Scientist: The target is small ribosomal subunit protein bS6 from Leptospira interrogans: MRNYELTTITRVSSREVAKSEIQETLKKHSVSVTAEEDWGQRKLWHPIKHEEQGIFHHYKCSADPNAIEKVEKEFLINQNILRSMVVRLHG

The starting antibody Fv, numbered sequentially along each chain, is: VH: QVQLVQSGAEVKKPGASVKVSCKASGYTFTDYFMHWVRQAPGQGLEWMGRINVKSGFTKYAPRLQDRVTMTRDTSTSTVYMELSSLRSEDTAVYYCASQKDPYFYWGQGTTVTVSS VL: DVVMTQSPLSLPVTLGQPASISCKSSQSSPESELGMPLNWFQQRPGQSPRRLIYQVDDRAPGVPDRFSGSGSGTDFTLKISRVEAEDVGVYYCLQQPISYSLFGQGTRLEIK

The two are predicted to dock like this:
Amino acid sequence: MRNYELTTITRVSSREVAKSEIQETLKKHSVSVTAEEDWGQRKLWHPIKHEEQGIFHHYKCSADPNAIEKVEKEFLINQNILRSMVVRLHG
Amino acid sequence: QVQLVQSGAEVKKPGASVKVSCKASGYTFTDYFMHWVRQAPGQGLEWMGRINVKSGFTKYAPRLQDRVTMTRDTSTSTVYMELSSLRSEDTAVYYCASQKDPYFYWGQGTTVTVSS
Amino acid sequence: DVVMTQSPLSLPVTLGQPASISCKSSQSSPESELGMPLNWFQQRPGQSPRRLIYQVDDRAPGVPDRFSGSGSGTDFTLKISRVEAEDVGVYYCLQQPISYSLFGQGTRLEIK
């Protein structure tokens, strides 16, 4: 079990569906979320999947490294998720 | 009407700690982040950190993280900032600031003076 | 460490003339490459700061339209189309990436 910070950027138009899908994927792979922050709608420097804005959401979580890899793969193919980014925490 | 009311001025000796309070009113307290920002005499603004009022999670500026602690009490709509091991360089006006875009509100500031 | 550098540090301006303040980030972080909420604040003498611009170019509530923001990547600009006497003060940029926030060192605007 390791500690991670996960940031997701989701489509504005499907933010509630995307949030639900993220939470389901995290639960499916036994990722324990210890904090969640809604960072709101932000402008993107470059369009991602034709979107110029996205909803930024931040998670503090703990999981097995293999679970994080599976989560990242599922997020990559999700049309409602523009981008995800995982940072492993030490300490 | 939104207000952030901070505790009064403090005079401290080097090595002591100070705890500044910031009481919020006029908005949904748990919907906002609370930042702390300080300004030494004649100097610019320095971001110290912020607390997610809902969850209690914090992020601190790296150069202060060993000395700063931020907490909140949702029952009194109050955020606290404590700075330990005070030095003369910590003499400043300390501001709380509440953020939920497009809104950003500031407290009146609290002067903390550290002198030997 | 990432640094926010403002220029100029002192900006004397004639009333009614435009003013322009630059804020540059020393380096993009991975988080900031996707989006960076860049804010501008004004601090009038003896007052708490107030936010003028958020999200690079959105005016905060109640801010006159003579204030505008622009920029992308690491380079950002605050413009005042016609400086008024009440605009005297110090202006700060603030970036808010995922990790932590950083102010620029400030630009003092004065009327010549």

Colleague: Every structure and effect here is computed by a model, not measured.

Scientist: Does the mutant with heavy N52L and F57V retain less predicted affinity than the starting design?

Colleague: Yes, far less. Heavy N52 hydrogen-bonds to target E37, and heavy F57 rests on target T34 and A35. Leucine cannot make that bond and valine covers less surface, but the mutant has no reliable pose to show which matters. The start remains the incumbent.

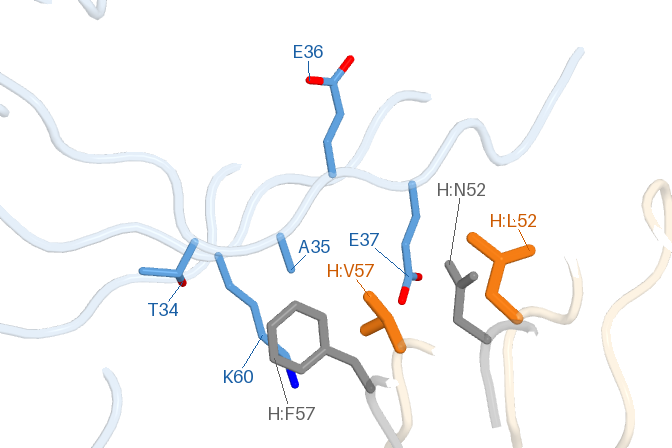
Heavy N52L and F57V near target T34, A35 and E37, with old side chains gray, new ones orange and target residues blue. In every panel, a dashed line is a polar contact in that particular model; the text counts only contacts that most of the models share.

Scientist: What would you anticipate from heavy F57Y and T58W with light G35L and M36F?

Colleague: A decline in predicted binding. Heavy T58 only grazes target K60, while light G35 and M36 lie by target W45. All four substitutions add bulk, so crowding is plausible, though the model cannot place this mutant with confidence.

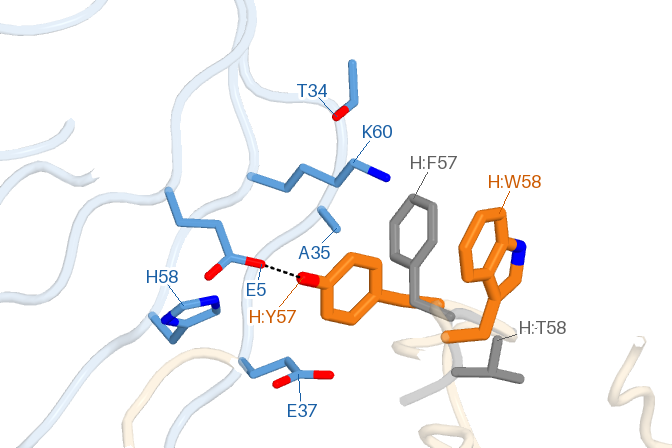
Heavy F57Y and T58W near target T34, A35 and K60.

Scientist: Does predicted binding rise after light E31G and G35P?

Colleague: No, it falls. In CDR-L1, E31 lies against target M85, and G35 brushes target K43, W45 and F56. Adding a glycine at one point and a rigid proline at another may reshape the loop, but the new pose is uncertain.

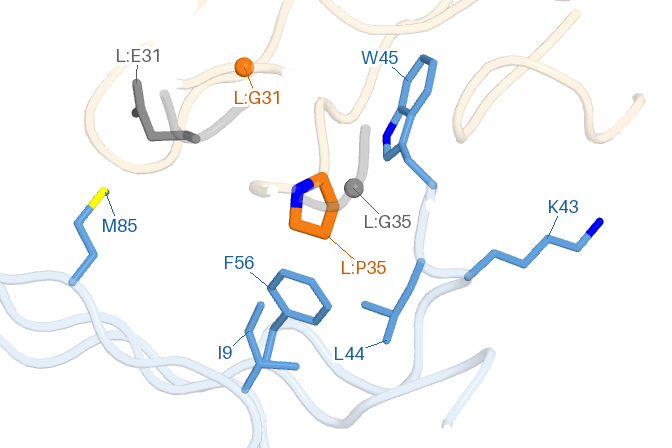
Light E31G and G35P near target K43, W45, F56 and M85.

Scientist: Is modelled binding lower or higher with heavy F33I and F57Y plus light L34N and D58Y?

Colleague: Lower. In the incumbent, heavy F33 meets target E37 and W39, light L34 meets target I9 and R83, and light D58 forms a salt bridge with target K43. The mutant gives up a ring, a hydrophobic side chain and a charge there, and no dependable pose emerges.

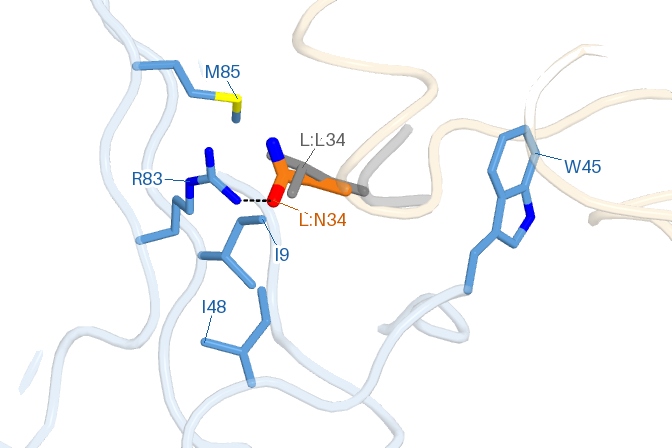
Light L34N near target I9, W45 and R83.

Scientist: True or false: the mutant with heavy F33Y and light D57S is predicted to bind about as well as the incumbent.

Colleague: False; it is predicted to bind worse. Light D57, in CDR-L2, also pairs with target K43, and serine lacks its charge. Tyrosine keeps the ring but may bring a hydroxyl awkwardly near target E37. Neither explanation has a trustworthy pose behind it.

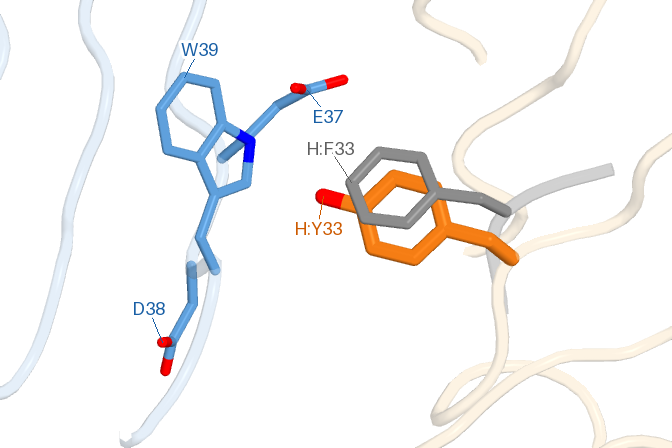
Heavy F33Y near target E37, D38 and W39.

Scientist: How do light S32V, E33L, G35Q and Q55T alter recognition?

Colleague: Predicted recognition worsens sharply. Light S32 makes a backbone hydrogen bond with target W45, which light E33 and G35 skim. Light Q55 bonds to the backbone of target Q41 and K43, and threonine may be too short for that. The new contacts are unresolved.

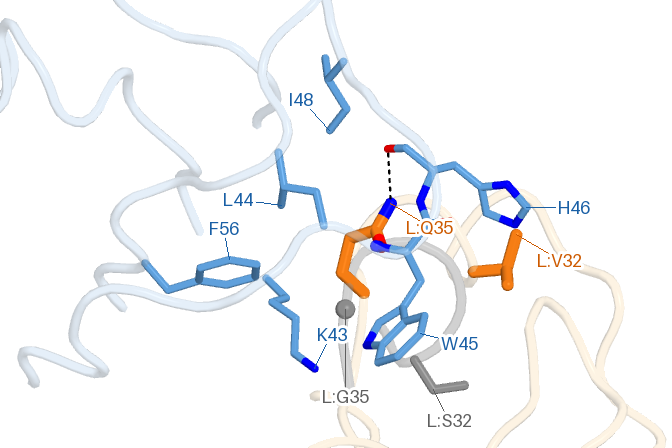
Light S32V and G35Q near target K43, W45 and F56.

Scientist: With heavy F33M and light E33D, L34K and D58E, is less affinity expected?

Colleague: Yes, much less. Both acidic swaps keep their charge, but methionine removes the ring beside target W39, and lysine puts a positive charge where leucine meets target I9 and R83. Repulsion from that arginine is conceivable, although no firm pose confirms it.

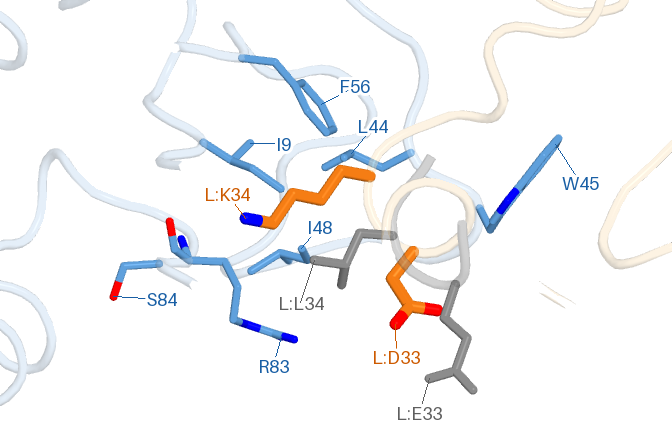
Light E33D and L34K, laid onto the incumbent's pose, near target I9, W45 and R83.

Scientist: What do you expect from heavy N52H with light S32R, L34I and Q55Y?

Colleague: A steep drop in computed binding. All four original residues hydrogen-bond to the target, light L34 through its backbone to that of target W45. Larger or differently branched side chains could disturb those bonds, but the model settles on no clear arrangement.

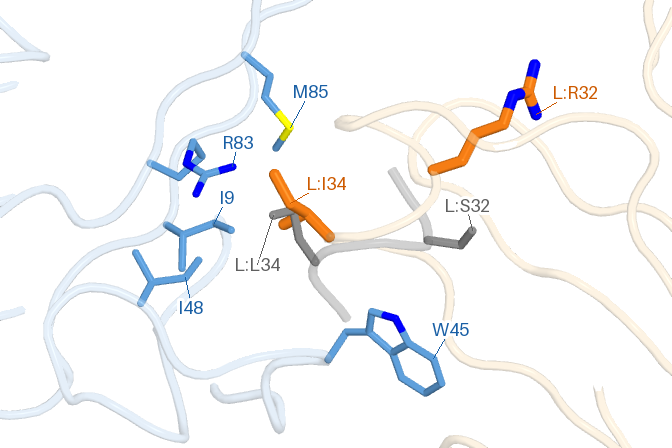
Light S32R and L34I near target I9, W45 and R83.

Scientist: Do light S32Y and D57R raise predicted binding?

Colleague: No, they lower it. Arginine turns the salt bridge with target K43 into a potential clash of like charges, and tyrosine adds bulk by target W45. With the pose in doubt, either could be responsible.

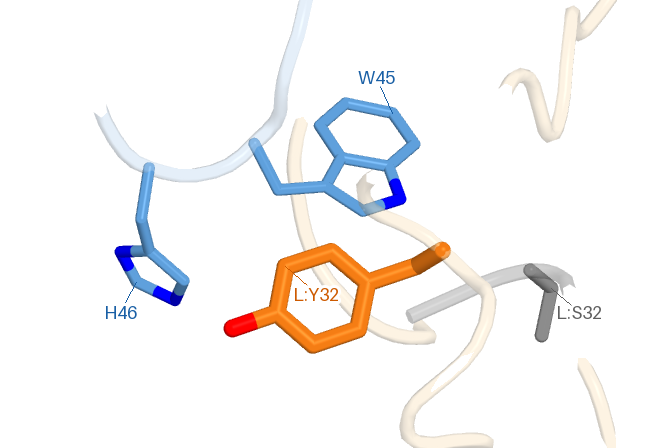
Light S32Y, laid onto the incumbent's pose, near target W45 and H46.

Scientist: And heavy F33Y together with light L34N: lower or higher?

Colleague: Predicted binding is far lower, with no convincing pose. Both substitutions add polarity, one by target W39 and the other by target I9. Each has appeared in a milder decline with other partners, so neither has a clear cost of its own.

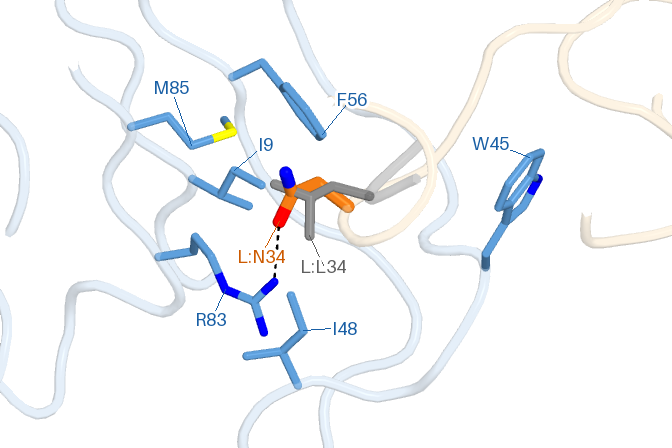
Light L34N near target I9, W45 and R83.

Scientist: Suppose I claim that light S32I and D58V leave predicted binding about the same.

Colleague: That is false; it weakens. Valine cannot pair with target K43, and branched isoleucine may strain the backbone that bonds to target W45. These remain inferences, since the mutant's placement is unreliable.

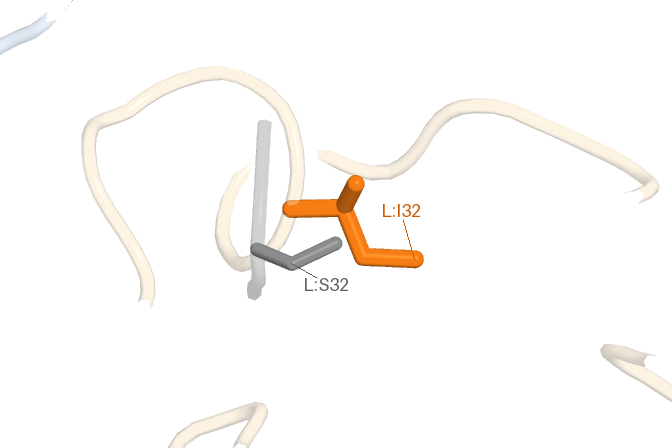
Light S32I, with no target residue close enough to be drawn.

Scientist: What do light M36K and P37N do to recognition?

Colleague: Predicted recognition improves greatly, and this mutant becomes the incumbent. Light M36 lay on target W45; lysine keeps that contact, adds packing on target K43 and bonds to it backbone to backbone, despite their like charges. Light N37 only grazes target R42, where proline packed, but light Q96 gains a backbone hydrogen bond to that arginine. Removing proline may let the loop settle against the target strand, though the two substitutions cannot be separated.

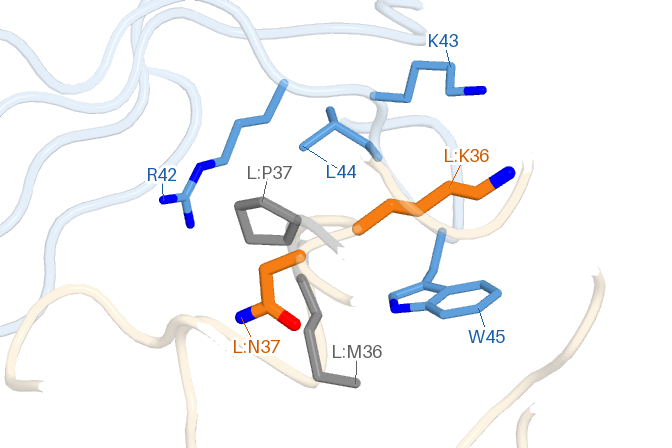
Light M36K and P37N near target R42, K43 and W45.

Scientist: Does adding heavy N52F and light P30V, E33L and Q96E leave less predicted affinity?

Colleague: No, it gives more, so all four carry forward. Heavy F52 trades the hydrogen bond to target E37 for packing across E37 and D38, and nearby heavy S55 gains a bond to the backbone of target E36. A flat ring may suit this stretch of strand. Light V30 and L33 make no lasting contact, and light E96 loses the bond to target R42, so contacts reveal no direct benefit from those three.

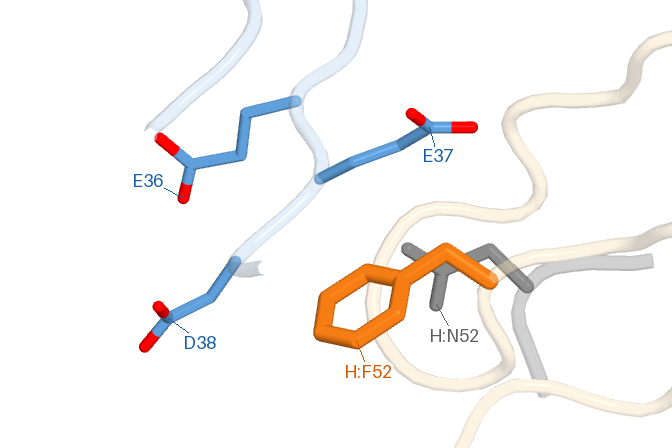
Heavy N52F near target E36, E37 and D38.

Scientist: What would you anticipate from light L34S and E96P?

Colleague: A large predicted decline. Serine gains a backbone hydrogen bond with target R42, but loses leucine's packing on target I9 and R83 and its bond with target W45. Light P96 has no stable contact, and light Q55 lets go of target K43. One new bond apparently cannot repay those losses.

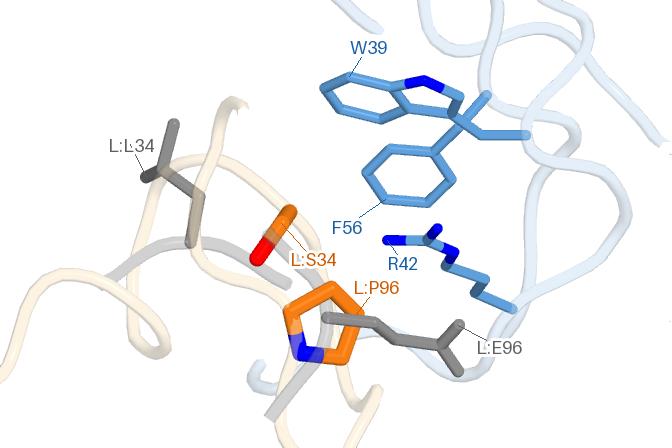
Light L34S and E96P, with the incumbent laid onto the new pose, near target W39, R42 and F56.

Scientist: Does modelled binding go up with heavy K59D and light V30I?

Colleague: No, it falls heavily. Heavy K59 forms a salt bridge with target E5, so aspartate would set acid against acid. Light V30 has no consistent contact, making the charge reversal the likelier cause, but there is no secure pose to check.

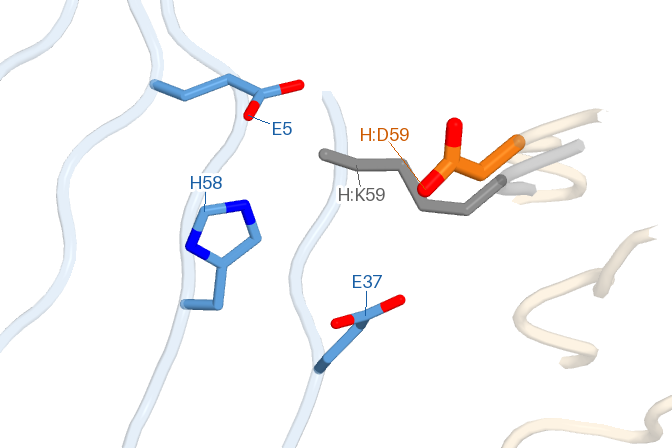
Heavy K59D, laid onto the incumbent's pose, near target E5, E37 and H58.

Scientist: Is predicted binding lower or higher after heavy F33L and light I98H?

Colleague: Much lower. Heavy F33 spans target E37, D38 and W39, whereas leucine reaches only E37. Light I98, in CDR-L3, touches target W39 and H58, and histidine keeps only W39. Heavy R50 also loses target W39, suggesting looser packing around that tryptophan.

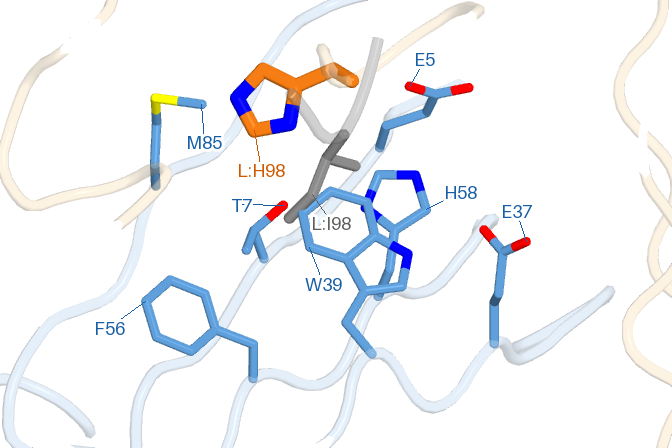
Heavy F33L's partner substitution, light I98H, near target W39, F56 and H58.

Scientist: True or false: light S29N and P97G make essentially no difference to predicted binding.

Colleague: False; it improves, and this is the new incumbent. Light S29 had no regular contact, while asparagine lies against target W45 and makes a backbone hydrogen bond with it. Light 97 stays out of steady contact, yet heavy D101 gains a salt bridge with target R42, light L33 reaches target T7 and light L34 meets target W39. Glycine's flexibility may help the loops resettle, but it is not tested alone.

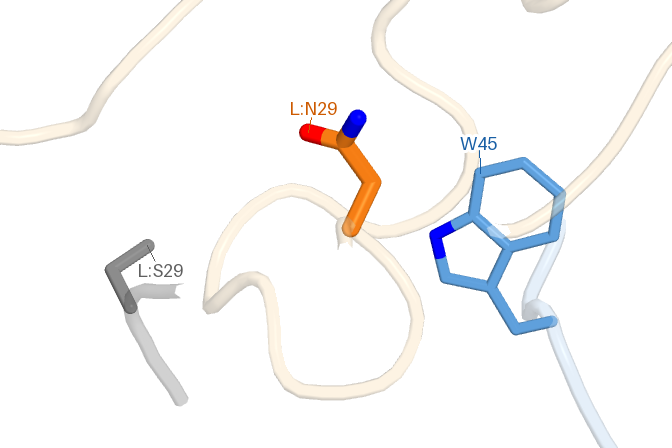
Light S29N, with the previous incumbent laid onto the new pose, near target W45.

Scientist: How does recognition change with heavy F52N and light E31N, L34Y and K36S?

Colleague: Predicted recognition deteriorates badly, and the pose shifts. Heavy N52 regains its bond to target E37 but loses D38. Light 31 makes only glancing contact either way. Light Y34 leaves target W39 and R42 for I48 and R83. Light S36 merely brushes target W45, where lysine lay along K43 to W45 and made backbone bonds with R42 and K43. The new hydrogen bonds seem a poor exchange for that grip.

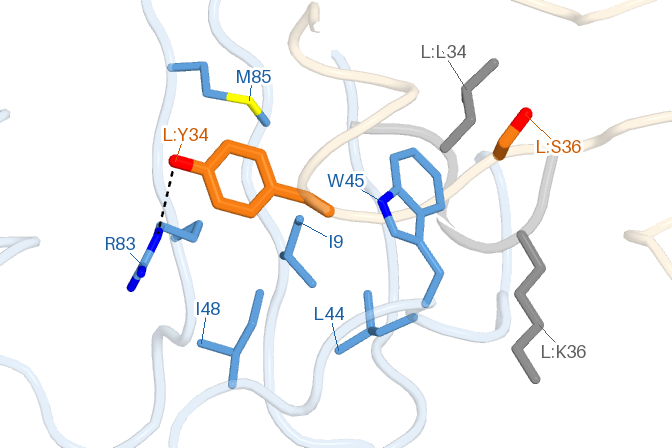
Light L34Y and K36S, with the incumbent laid onto the new pose, near target W45, I48 and R83.

Scientist: Which design is best overall?

Colleague: The one with heavy N52F and light S29N, P30V, E33L, M36K, P37N, Q96E and P97G. It has a confidently modelled interface and is predicted to bind far better than the start: VH: QVQLVQSGAEVKKPGASVKVSCKASGYTFTDYFMHWVRQAPGQGLEWMGRIFVKSGFTKYAPRLQDRVTMTRDTSTSTVYMELSSLRSEDTAVYYCASQKDPYFYWGQGTTVTVSS VL: DVVMTQSPLSLPVTLGQPASISCKSSQSNVESLLGKNLNWFQQRPGQSPRRLIYQVDDRAPGVPDRFSGSGSGTDFTLKISRVEAEDVGVYYCLQEGISYSLFGQGTRLEIK

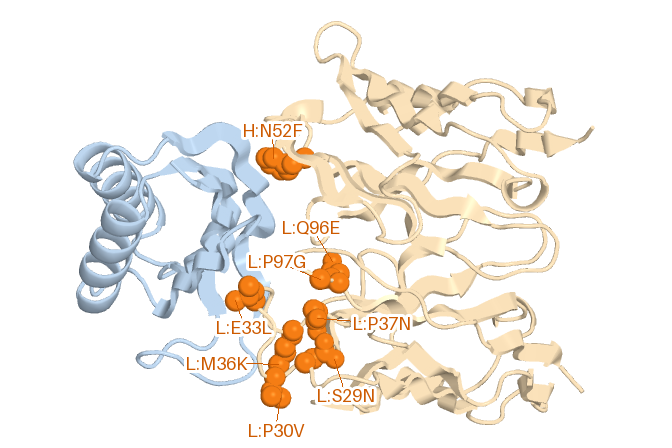
The final complex, with the target pale blue, the binder pale orange and side chains that differ from the start as orange spheres.

Scientist: So what does this target want from a binder?

Colleague: The predictions favor a grip on two neighboring stretches, though every substitution comes in company, so individual preferences are inferred. Along target A35 to W39, they favor aromatic rings at heavy 33, 52 and 57, with light L34 on W39 and light I98 on target H58.

Along target R42 to W45, they favor backbone hydrogen bonds from CDR-L1, a long side chain such as lysine at light 36, and light N29, V56, S72 and F76 around the tryptophan.

They also favor complementary charges: heavy R50 with target E37, heavy K59 with target E5, light D57 and D58 with target K43, and heavy D101 and light E96 with target R42. They argue against removing or reversing the charge at light 57, light 58 or heavy 59, replacing heavy F33 or light L34, and adding bulk at light 32 or 35.